# Substitutions in an antibody Fv against a Tissierellia DUF1292 domain-containing protein

Target, a DUF1292 domain-containing protein from Tissierellia: MQRHLFYDELGNGIEFLIKAKFTLDDIDYVAMLPADDIESDTYILRIDFDENGDEILVGIDDEELKEAEEVYEELLKENLQ

Starting Fv, numbered sequentially along each chain: VH: QVQLQESGPGLVKPSETLSLTCTVSGFSVNGNSWHWVRQAPGKGLEWLGVIFLKDFTDYNTPFTSRLTISVDTSKNQFSLKLSSVTAADTAVYYCARSRSFYFDHWGQGTLVTVSS VL: EIVLTQSPDFQSVTPKEKVTITCRASQSILKELHWYQQKPDQSPKLLIKHASTLESGIPSRFSGSGSGTDFTLTINSLEAEDAATYYCQQDVYTGATFGQGTKLEIK

This is the structural model for those sequences.
């Protein structure tokens, strides 16, 4: 399972588990959650590109998040049945 | 225009470490998702692992204890090390780039034979 | 782990016929299923991405369809150069996986 290390405001490393990757309307998303708290909410980030054309992960606003969450929840519902 | 080229020894002795390098042209190695995929003679494709955002790695479960994928930014290369090899590791090894979760560029592949 | 199961494993086909290859995923992957062609001694070549989008430079006789768990690659008028092994691939959950492959040969 893919893991990603983020740092909080205090410099503490927080490891995330990647749960799903999907495309919606030609935009790529990654769903992830903290590795040490499997009951936390899932974070959804967008894969975007910087000025050099390099891939980066960016946060998304509430409207985009709502759409991406609906797709992710459909993946979860179908696979739990 | 992206070009990928595998390089490394074609023959490795059992129990030693298989080491391959993929040289990337046309894109920065830091800004993309880079994979290793192998194919044993007469068999299907087997995904080994990925490195993305220069230092995030994920390895296929059977390889988690033996596989290391890393990046050399100064040479615009990424590499594979597979330790403790056996004859079962004999395969053609491909490097590949992914975008939007599919592999859009592949190297030509290099045969590595594990034999005494 | 998501398993992709292709059918058939092997098919001997006549030129100009319609050929259908299937790929079934063990869990829903939405439309995140991609198809590759591999000719002997060559690297895989991307044909179809996101279930149905034809990659640039691929002949229009190739098409893809499906979503969820059931996907199809179609060759509408087989040409001799289409003799190859075909693979489906996904990377939705944890790590990429390939189907076991479908080999097409010309009769």
């Amino acid at each position: 399972m893919q893991r990603h290390l983020f740092y909080d405001e205090l410099g503490n490393g927080i490891e995330f588990l990647i749960k799903a990757k999907f495309t919606l309307d030609d935009i790529d998303y990654v769903a992830m959650l903290p590795a040490d708290d499997i009951e936390s909410d899932t974070y959804i980030l967008r894969i975007d590109f910087d000025e050099n054309g390099d891939e980066i992960l960016v946060g998304i606003d509430d409207e985009e998040l709502k759409e991406a969450e609906e797709v992710y929840e459909e993946l979860l519902k179908e696979n739990l049945q | 225009q992206v070009q990928l080229q595998e390089s490394g020894p074609g023959l490795v002795k059992p129990s030693e470490t298989l080491s391959l390098t993929c040289t990337v042209s046309g894109f920065s190695v830091n800004g993309n998702s880079w994979h290793w995929v192998r194919q044993a003679p007469g068999k299907g494709l087997e995904w080994l692992g990925v490195i993305f955002l220069k230092d995030f790695t994920d390895y296929n479960t059977p390889f988690t204890s033996r596989l290391t994928i890393s990046v050399d930014t100064s040479k615009n290369q990424f590499s594979l090390k597979l330790s403790s090899v056996t004859a079962a590791d004999t395969a053609v090894y491909y490097c590949a780039r992914s975008r939007s979760f599919y592999f859009d560029h592949w190297g030509q592949g290099t045969l590595v034979t594990v034999s005494s | 782990e998501i398993v992709l199961t292709q059918s058939p494993d092997f098919q001997s086909v006549t030129p100009k016929e319609k050929v259908t290859i299937t790929c079934r995923a063990s869990q829903s992957i939405l439309k995140e299923l991609h198809w590759y062609q591999q000719k002997p001694d060559q690297s895989p070549k991307l044909l179809i991405k996101h279930a149905s989008t034809l990659e640039s430079g691929i002949p229009s006789r190739f098409s893809g369809s499906g979503s969820g768990t059931d996907f199809t690659l179609t060759i509408n008028s087989l040409e001799a150069e289409d003799a190859a092994t075909y693979y489906c691939q996904q990377d939705v959950y944890t790590g990429a996986t390939f189907g076991q492959g479908t080999k097409l040969e010309i009769k």

All structures and binding effects described here were computed, not measured.

## Heavy-chain N32K/F52L

Heavy-chain N32 in CDR-H1 grazed target E55, and F52 in CDR-H2 grazed target I18. Replacing both was predicted to be damaging, so the starting design remained the running best. K32 formed a salt bridge with target D54 and a hydrogen bond to the target G53 backbone, but L52 made no lasting contact and heavy-chain R99 left target F49. The lost packing may have outweighed the new polar contacts.

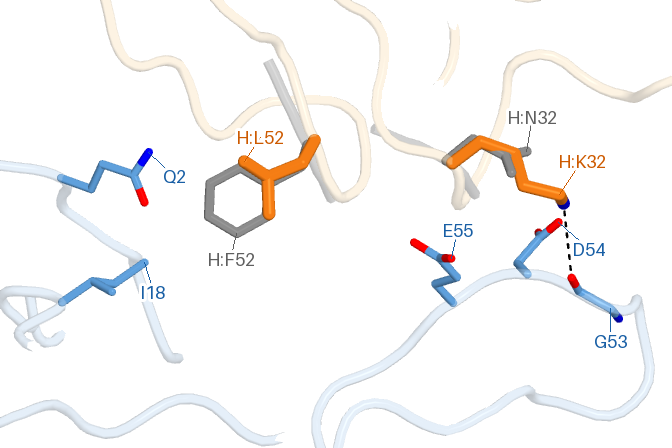
Heavy-chain N32K/F52L, with old side chains in gray, new ones in orange, and target Q2, I18, G53, D54 and E55 in blue. Each close-up shows one of several predicted models, with close polar atoms joined by dashes; only those that persist from model to model count as bonds in the text.

## Heavy-chain N30G and light-chain Y93F

Heavy-chain N30 in CDR-H1 had no stable target contact, while light-chain Y93 in CDR-L3 hydrogen-bonded to target N79. Predicted affinity increased, and this variant became the running best. G30 made no contact here, but F93 rested against target A20, L75 and N79. Removing the hydroxyl plausibly suited this partly nonpolar patch, although neither substitution was tested alone.

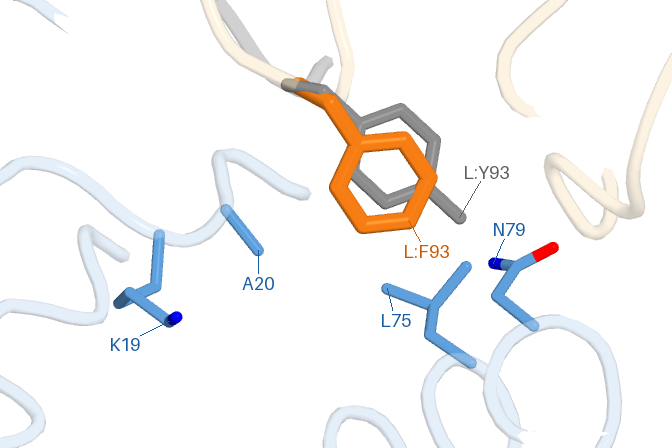
Light-chain Y93F beside target K19, A20, L75 and N79.

## Heavy-chain L53K and light-chain V92Y

Heavy-chain L53 in CDR-H2 lay against target E55, I56 and L57. Light-chain V92 in CDR-L3 touched target L75 and shared a backbone hydrogen bond with target K21. The variant was expected to hurt binding severely and was discarded. It could not be placed reliably on the target, leaving its contacts unknown. A charge on a partly hydrophobic strand, or a bulky ring beside a backbone pairing, might have been responsible.

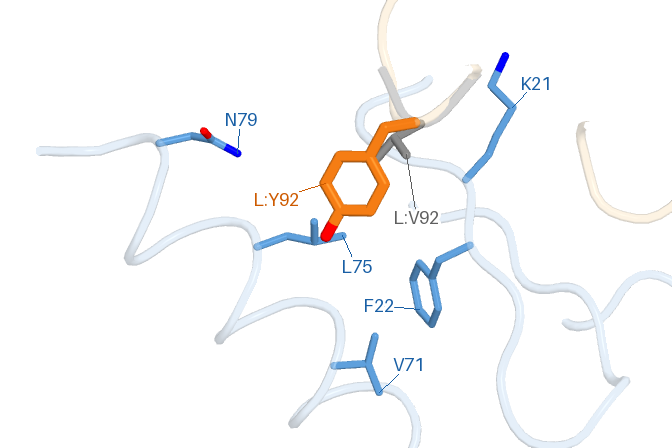
Light-chain V92Y, overlaid on the earlier design's pose, with target K21, F22, V71, L75 and N79.

## Heavy-chain S100K and light-chain F93M

Heavy-chain S100 in CDR-H3 hydrogen-bonded to target D28, and light-chain F93 contacted target A20, L75 and N79. These substitutions were predicted to destabilize the complex and were dropped. K100 formed salt bridges with target D26 and D28, but M93 retained only N79. Heavy-chain G31 and R99 lost their bonds to target E55, and light-chain E32 left target F22. The new charge pairs apparently could not compensate.

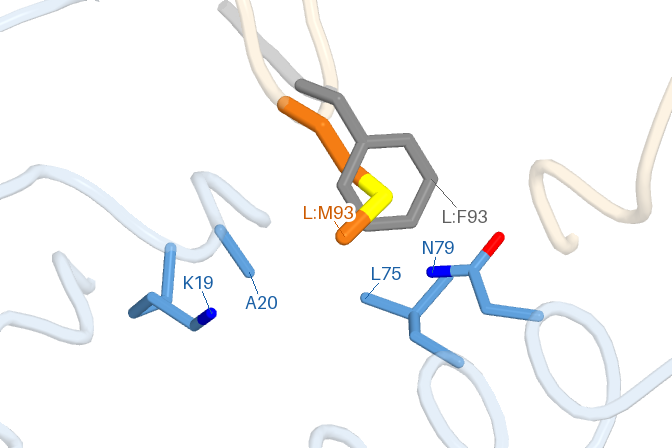
Light-chain F93M with target K19, A20, L75 and N79.

## Light-chain H50S

Light-chain H50 in CDR-L2 leaned on target T23. With serine there, predicted affinity decreased sharply, so histidine stayed. S50 had no persistent contact, and the salt bridge from heavy-chain R99 to target E55 disappeared. Serine was probably too short to replace the ring against T23.

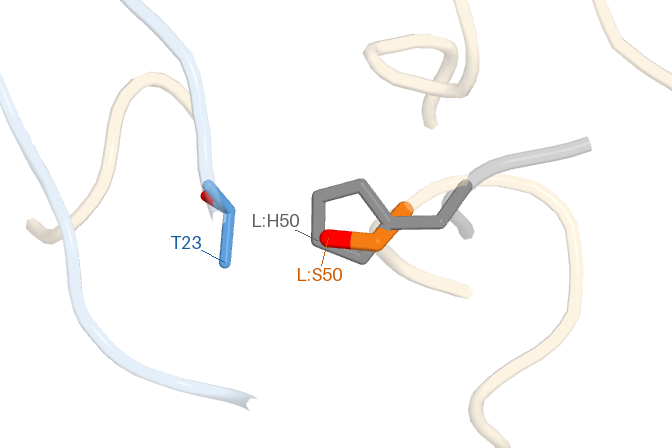
Light-chain H50S near target T23.

## Heavy-chain D58L and light-chain S28R

Heavy-chain D58 in CDR-H2 brushed target Q2. Light-chain S28 in CDR-L1 touched target E78 and hydrogen-bonded through its backbone to target N79. The pair was predicted to be tolerated, leaving the running best unchanged. L58 packed against Q2, R28 added a salt bridge to E78, and heavy-chain F52 met target I18. The added contacts did not explain the lack of benefit, though exposed salt bridges often contribute little.

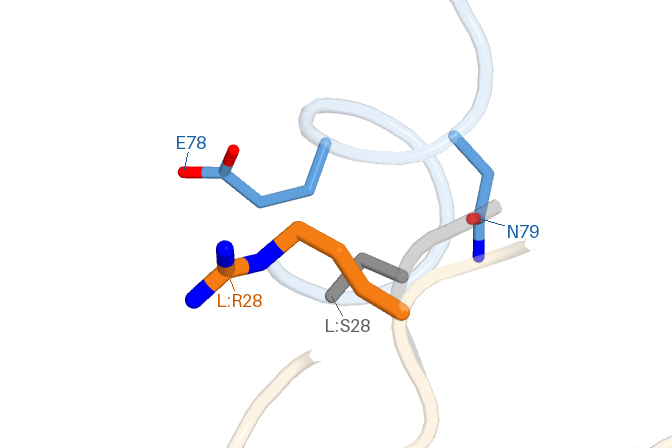
Light-chain S28R beside target E78 and N79.

## Light-chain S28Y

Light-chain S28, in contact with target E78 and N79, was next replaced by tyrosine. This was predicted to be advantageous and gave a new running best. Y28 kept the backbone bond to N79, hydrogen-bonded to target E74, and lay across E74, L75 and E78 on the target helix. Light-chain L30 also reached target V71, and heavy-chain S33 gained a backbone bond to target E55. Broader coverage of the helix seemingly outweighed the loss of some N79 packing and of the heavy-chain R99 salt bridge.

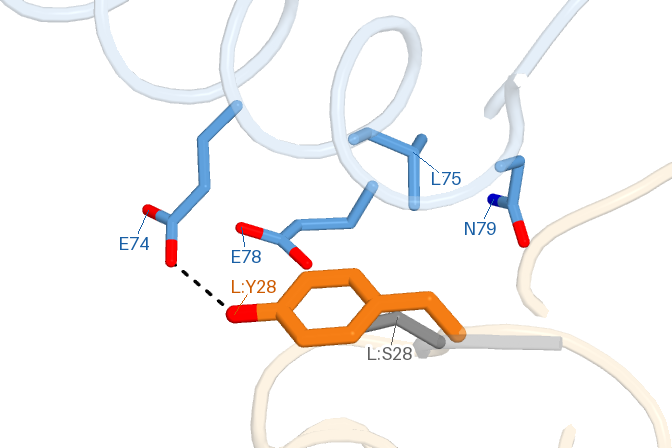
Light-chain S28Y with target E74, L75, E78 and N79.

## Heavy-chain F101H

Heavy-chain F101 in CDR-H3 nestled among target K21, F22, D28 and I47. Histidine was predicted to be highly damaging and was rejected. H101 kept K21 and F22 and hydrogen-bonded to target T23, but lost D28 and I47. The smaller, more polar ring probably filled this site less well.

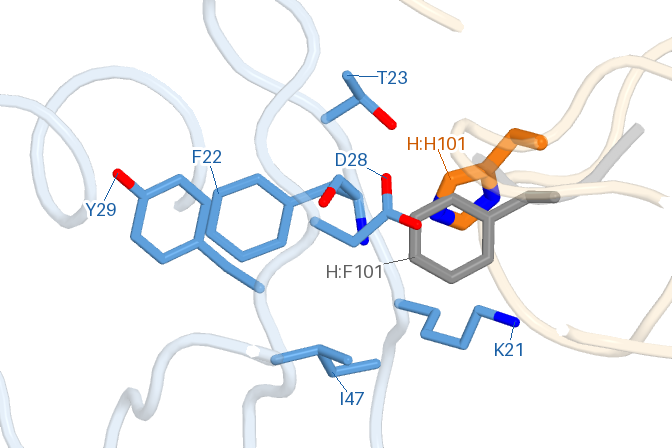
Heavy-chain F101H among target K21, F22, T23, D28, Y29 and I47.

## Heavy-chain S100N

Heavy-chain S100 hydrogen-bonded to target D28 through both backbone and side chain. Predicted affinity was essentially unchanged with asparagine, and serine was retained. N100 made the same bonds, suggesting that either small polar residue could serve.

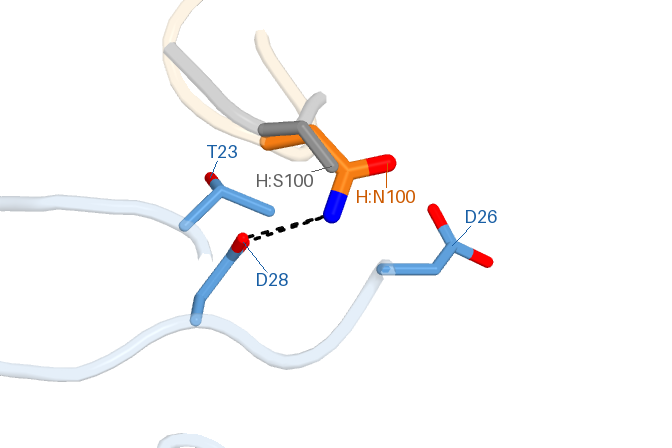
Heavy-chain S100N near target T23, D26 and D28.

## Heavy-chain N32Y/S100N

Heavy-chain N32 skimmed target E55, while S100 bonded to target D28. This variant was expected neither to help nor to hurt, and was not adopted. Y32 remained peripheral, so its ring apparently added little. N100 kept the D28 bonds and touched target T23, while heavy-chain F101 lost target I47 and heavy-chain S33 lost its backbone bond to E55.

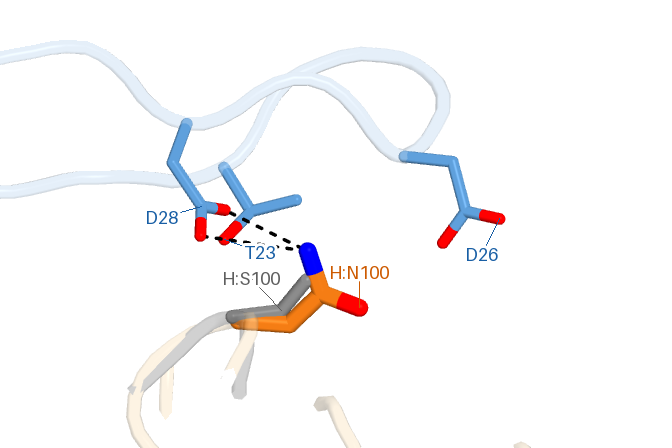
Heavy-chain S100N in the double substitution, with target T23, D26 and D28.

## Light-chain L30Y/G95I

Light-chain L30 in CDR-L1 sat against target F22, V71, E74 and L75, and G95 in CDR-L3 just reached target K21. Together, the substitutions were predicted to be tolerated, but the running best stood. Y30 retained only V71, and I95 made no stable contact. New packing by heavy-chain F52 and F56 along target H4, L5 and F6 may have offset the losses.

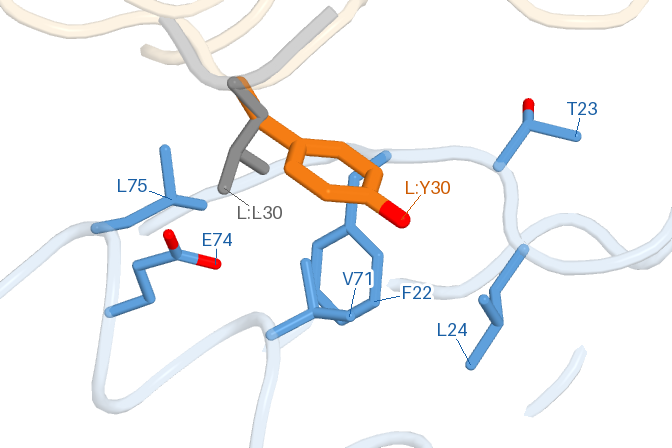
Light-chain L30Y with target F22, T23, L24, V71, E74 and L75.

## Heavy-chain G30T and light-chain Y28S

In the running best, heavy-chain G30 now shared a backbone hydrogen bond with target E55, and light-chain Y28 covered target E74, L75 and E78. Predicted affinity decreased, and the variant was set aside. T30 bonded to target D54 instead. S28 held E78 and N79 but gave up E74 and L75, and light-chain L30 lost target V71. This fitted the earlier benefit of tyrosine, although G30T may also have contributed.

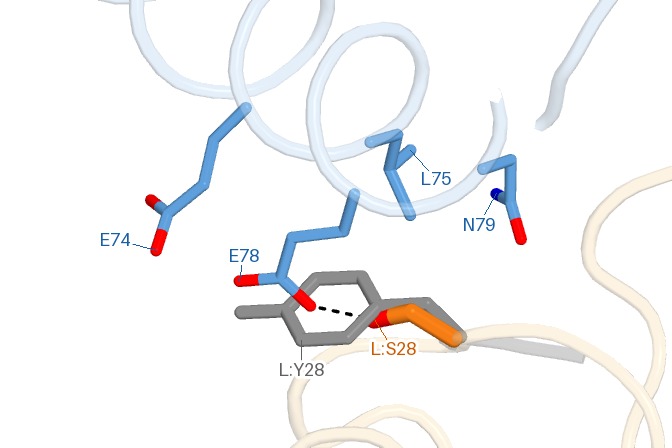
Light-chain Y28S beside target E74, L75, E78 and N79.

## Heavy-chain S33I and light-chain H50Y

Heavy-chain S33 in CDR-H1 made a backbone hydrogen bond to target E55, and light-chain H50 contacted target T23. The combination was predicted to destabilize the complex greatly and was abandoned. No dependable binding geometry emerged. Either larger side chain might have crowded the interface, but their effects could not be separated.

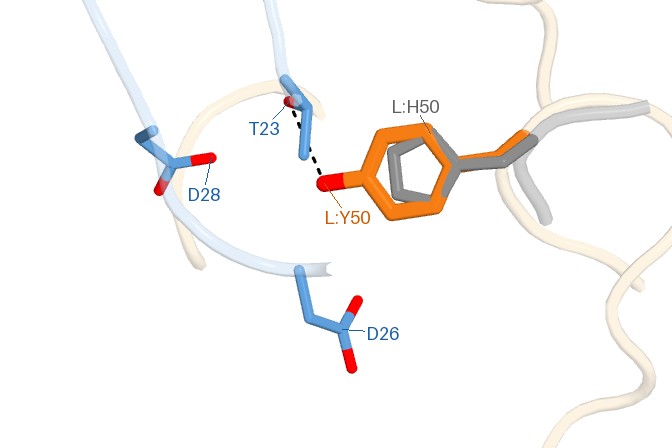
Light-chain H50Y with target T23, D26 and D28.

## Heavy-chain T57I and light-chain K31N

Neither heavy-chain T57 in CDR-H2 nor light-chain K31 in CDR-L1 consistently touched the target. The substitutions were expected to help, and both entered the running best. I57 only grazed target R3, and N31 stayed out of contact, but heavy-chain R99 regained its salt bridge with target E55. Contacts at the substituted positions did not explain the gain, which may have been indirect.

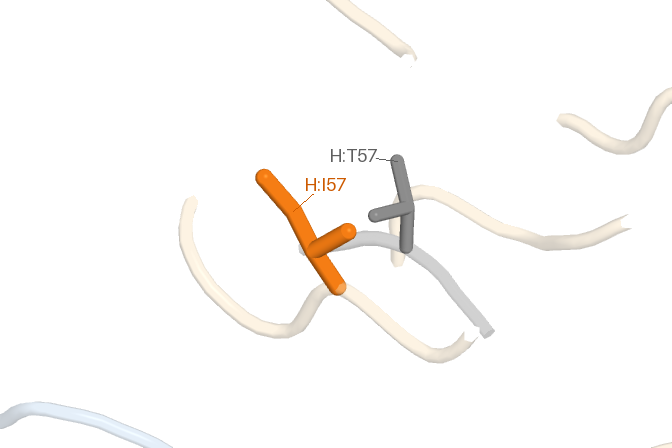
Heavy-chain T57I, with no target residue near enough to be drawn.

## Heavy-chain D55V/S100N

Heavy-chain D55 in CDR-H2 rested against target H4, and S100 bonded to target D28. This pair was predicted to be damaging and was not kept. V55 merely brushed target L5, whereas N100 held D28 and touched target T23. Heavy-chain K54 gained a salt bridge with target D54. Because S100N had been neutral in an earlier background, D55V and its lost H4 contact were the likelier cause.

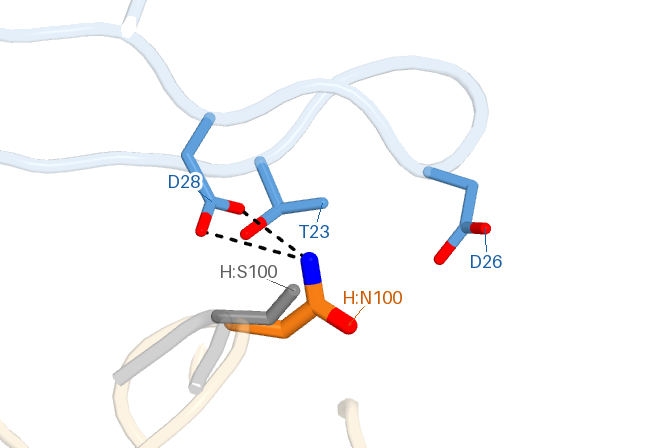
Heavy-chain S100N alongside target T23, D26 and D28.

## Heavy-chain N30G/T57I and light-chain S28Y/K31N/Y93F

The overall best design carried these substitutions, and its predicted affinity increased greatly over the start, with a confidently modelled interface.

Final Fv: VH: QVQLQESGPGLVKPSETLSLTCTVSGFSVGGNSWHWVRQAPGKGLEWLGVIFLKDFIDYNTPFTSRLTISVDTSKNQFSLKLSSVTAADTAVYYCARSRSFYFDHWGQGTLVTVSS VL: EIVLTQSPDFQSVTPKEKVTITCRASQYILNELHWYQQKPDQSPKLLIKHASTLESGIPSRFSGSGSGTDFTLTINSLEAEDAATYYCQQDVFTGATFGQGTKLEIK

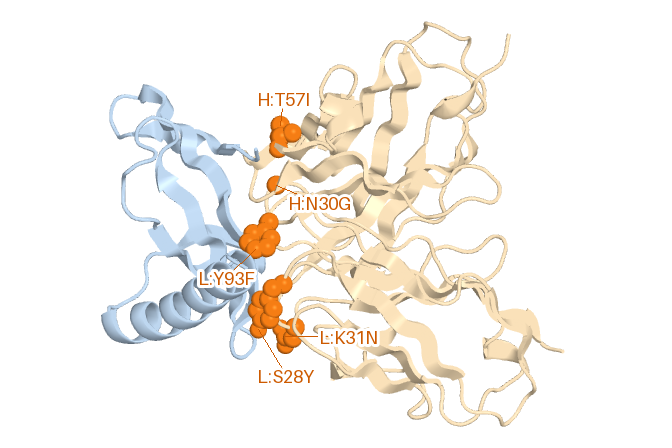
The whole final complex, with the target in pale blue, the Fv in pale orange and the substituted side chains as orange spheres.

The predictions favored broad coverage of the target helix, with tyrosine at light-chain 28 as the best-isolated gain and nonpolar light-chain L30, V92 and F93 around target L75. Along target K21 to T23, they favored phenylalanine at heavy-chain 101 and histidine at light-chain 50, while light-chain D91, never varied, paired with K21. A small polar residue at heavy-chain 100 suited target D28. Heavy-chain G31, S33 and R99 bonded to target E55, and hydrophobic heavy-chain L53 and F56 covered target L57.

The predictions argued against trading the heavy-chain F101 or light-chain H50 rings for smaller polar side chains. Less certainly, because the substitutions came in pairs, they disfavored charge at heavy-chain 53, valine at heavy-chain 55, and extra bulk at heavy-chain 33 or light-chain 50 and 92. Although the target is acidic, no variant that introduced lysine or arginine increased predicted affinity, so well-fitted packing appeared more valuable than added positive charge.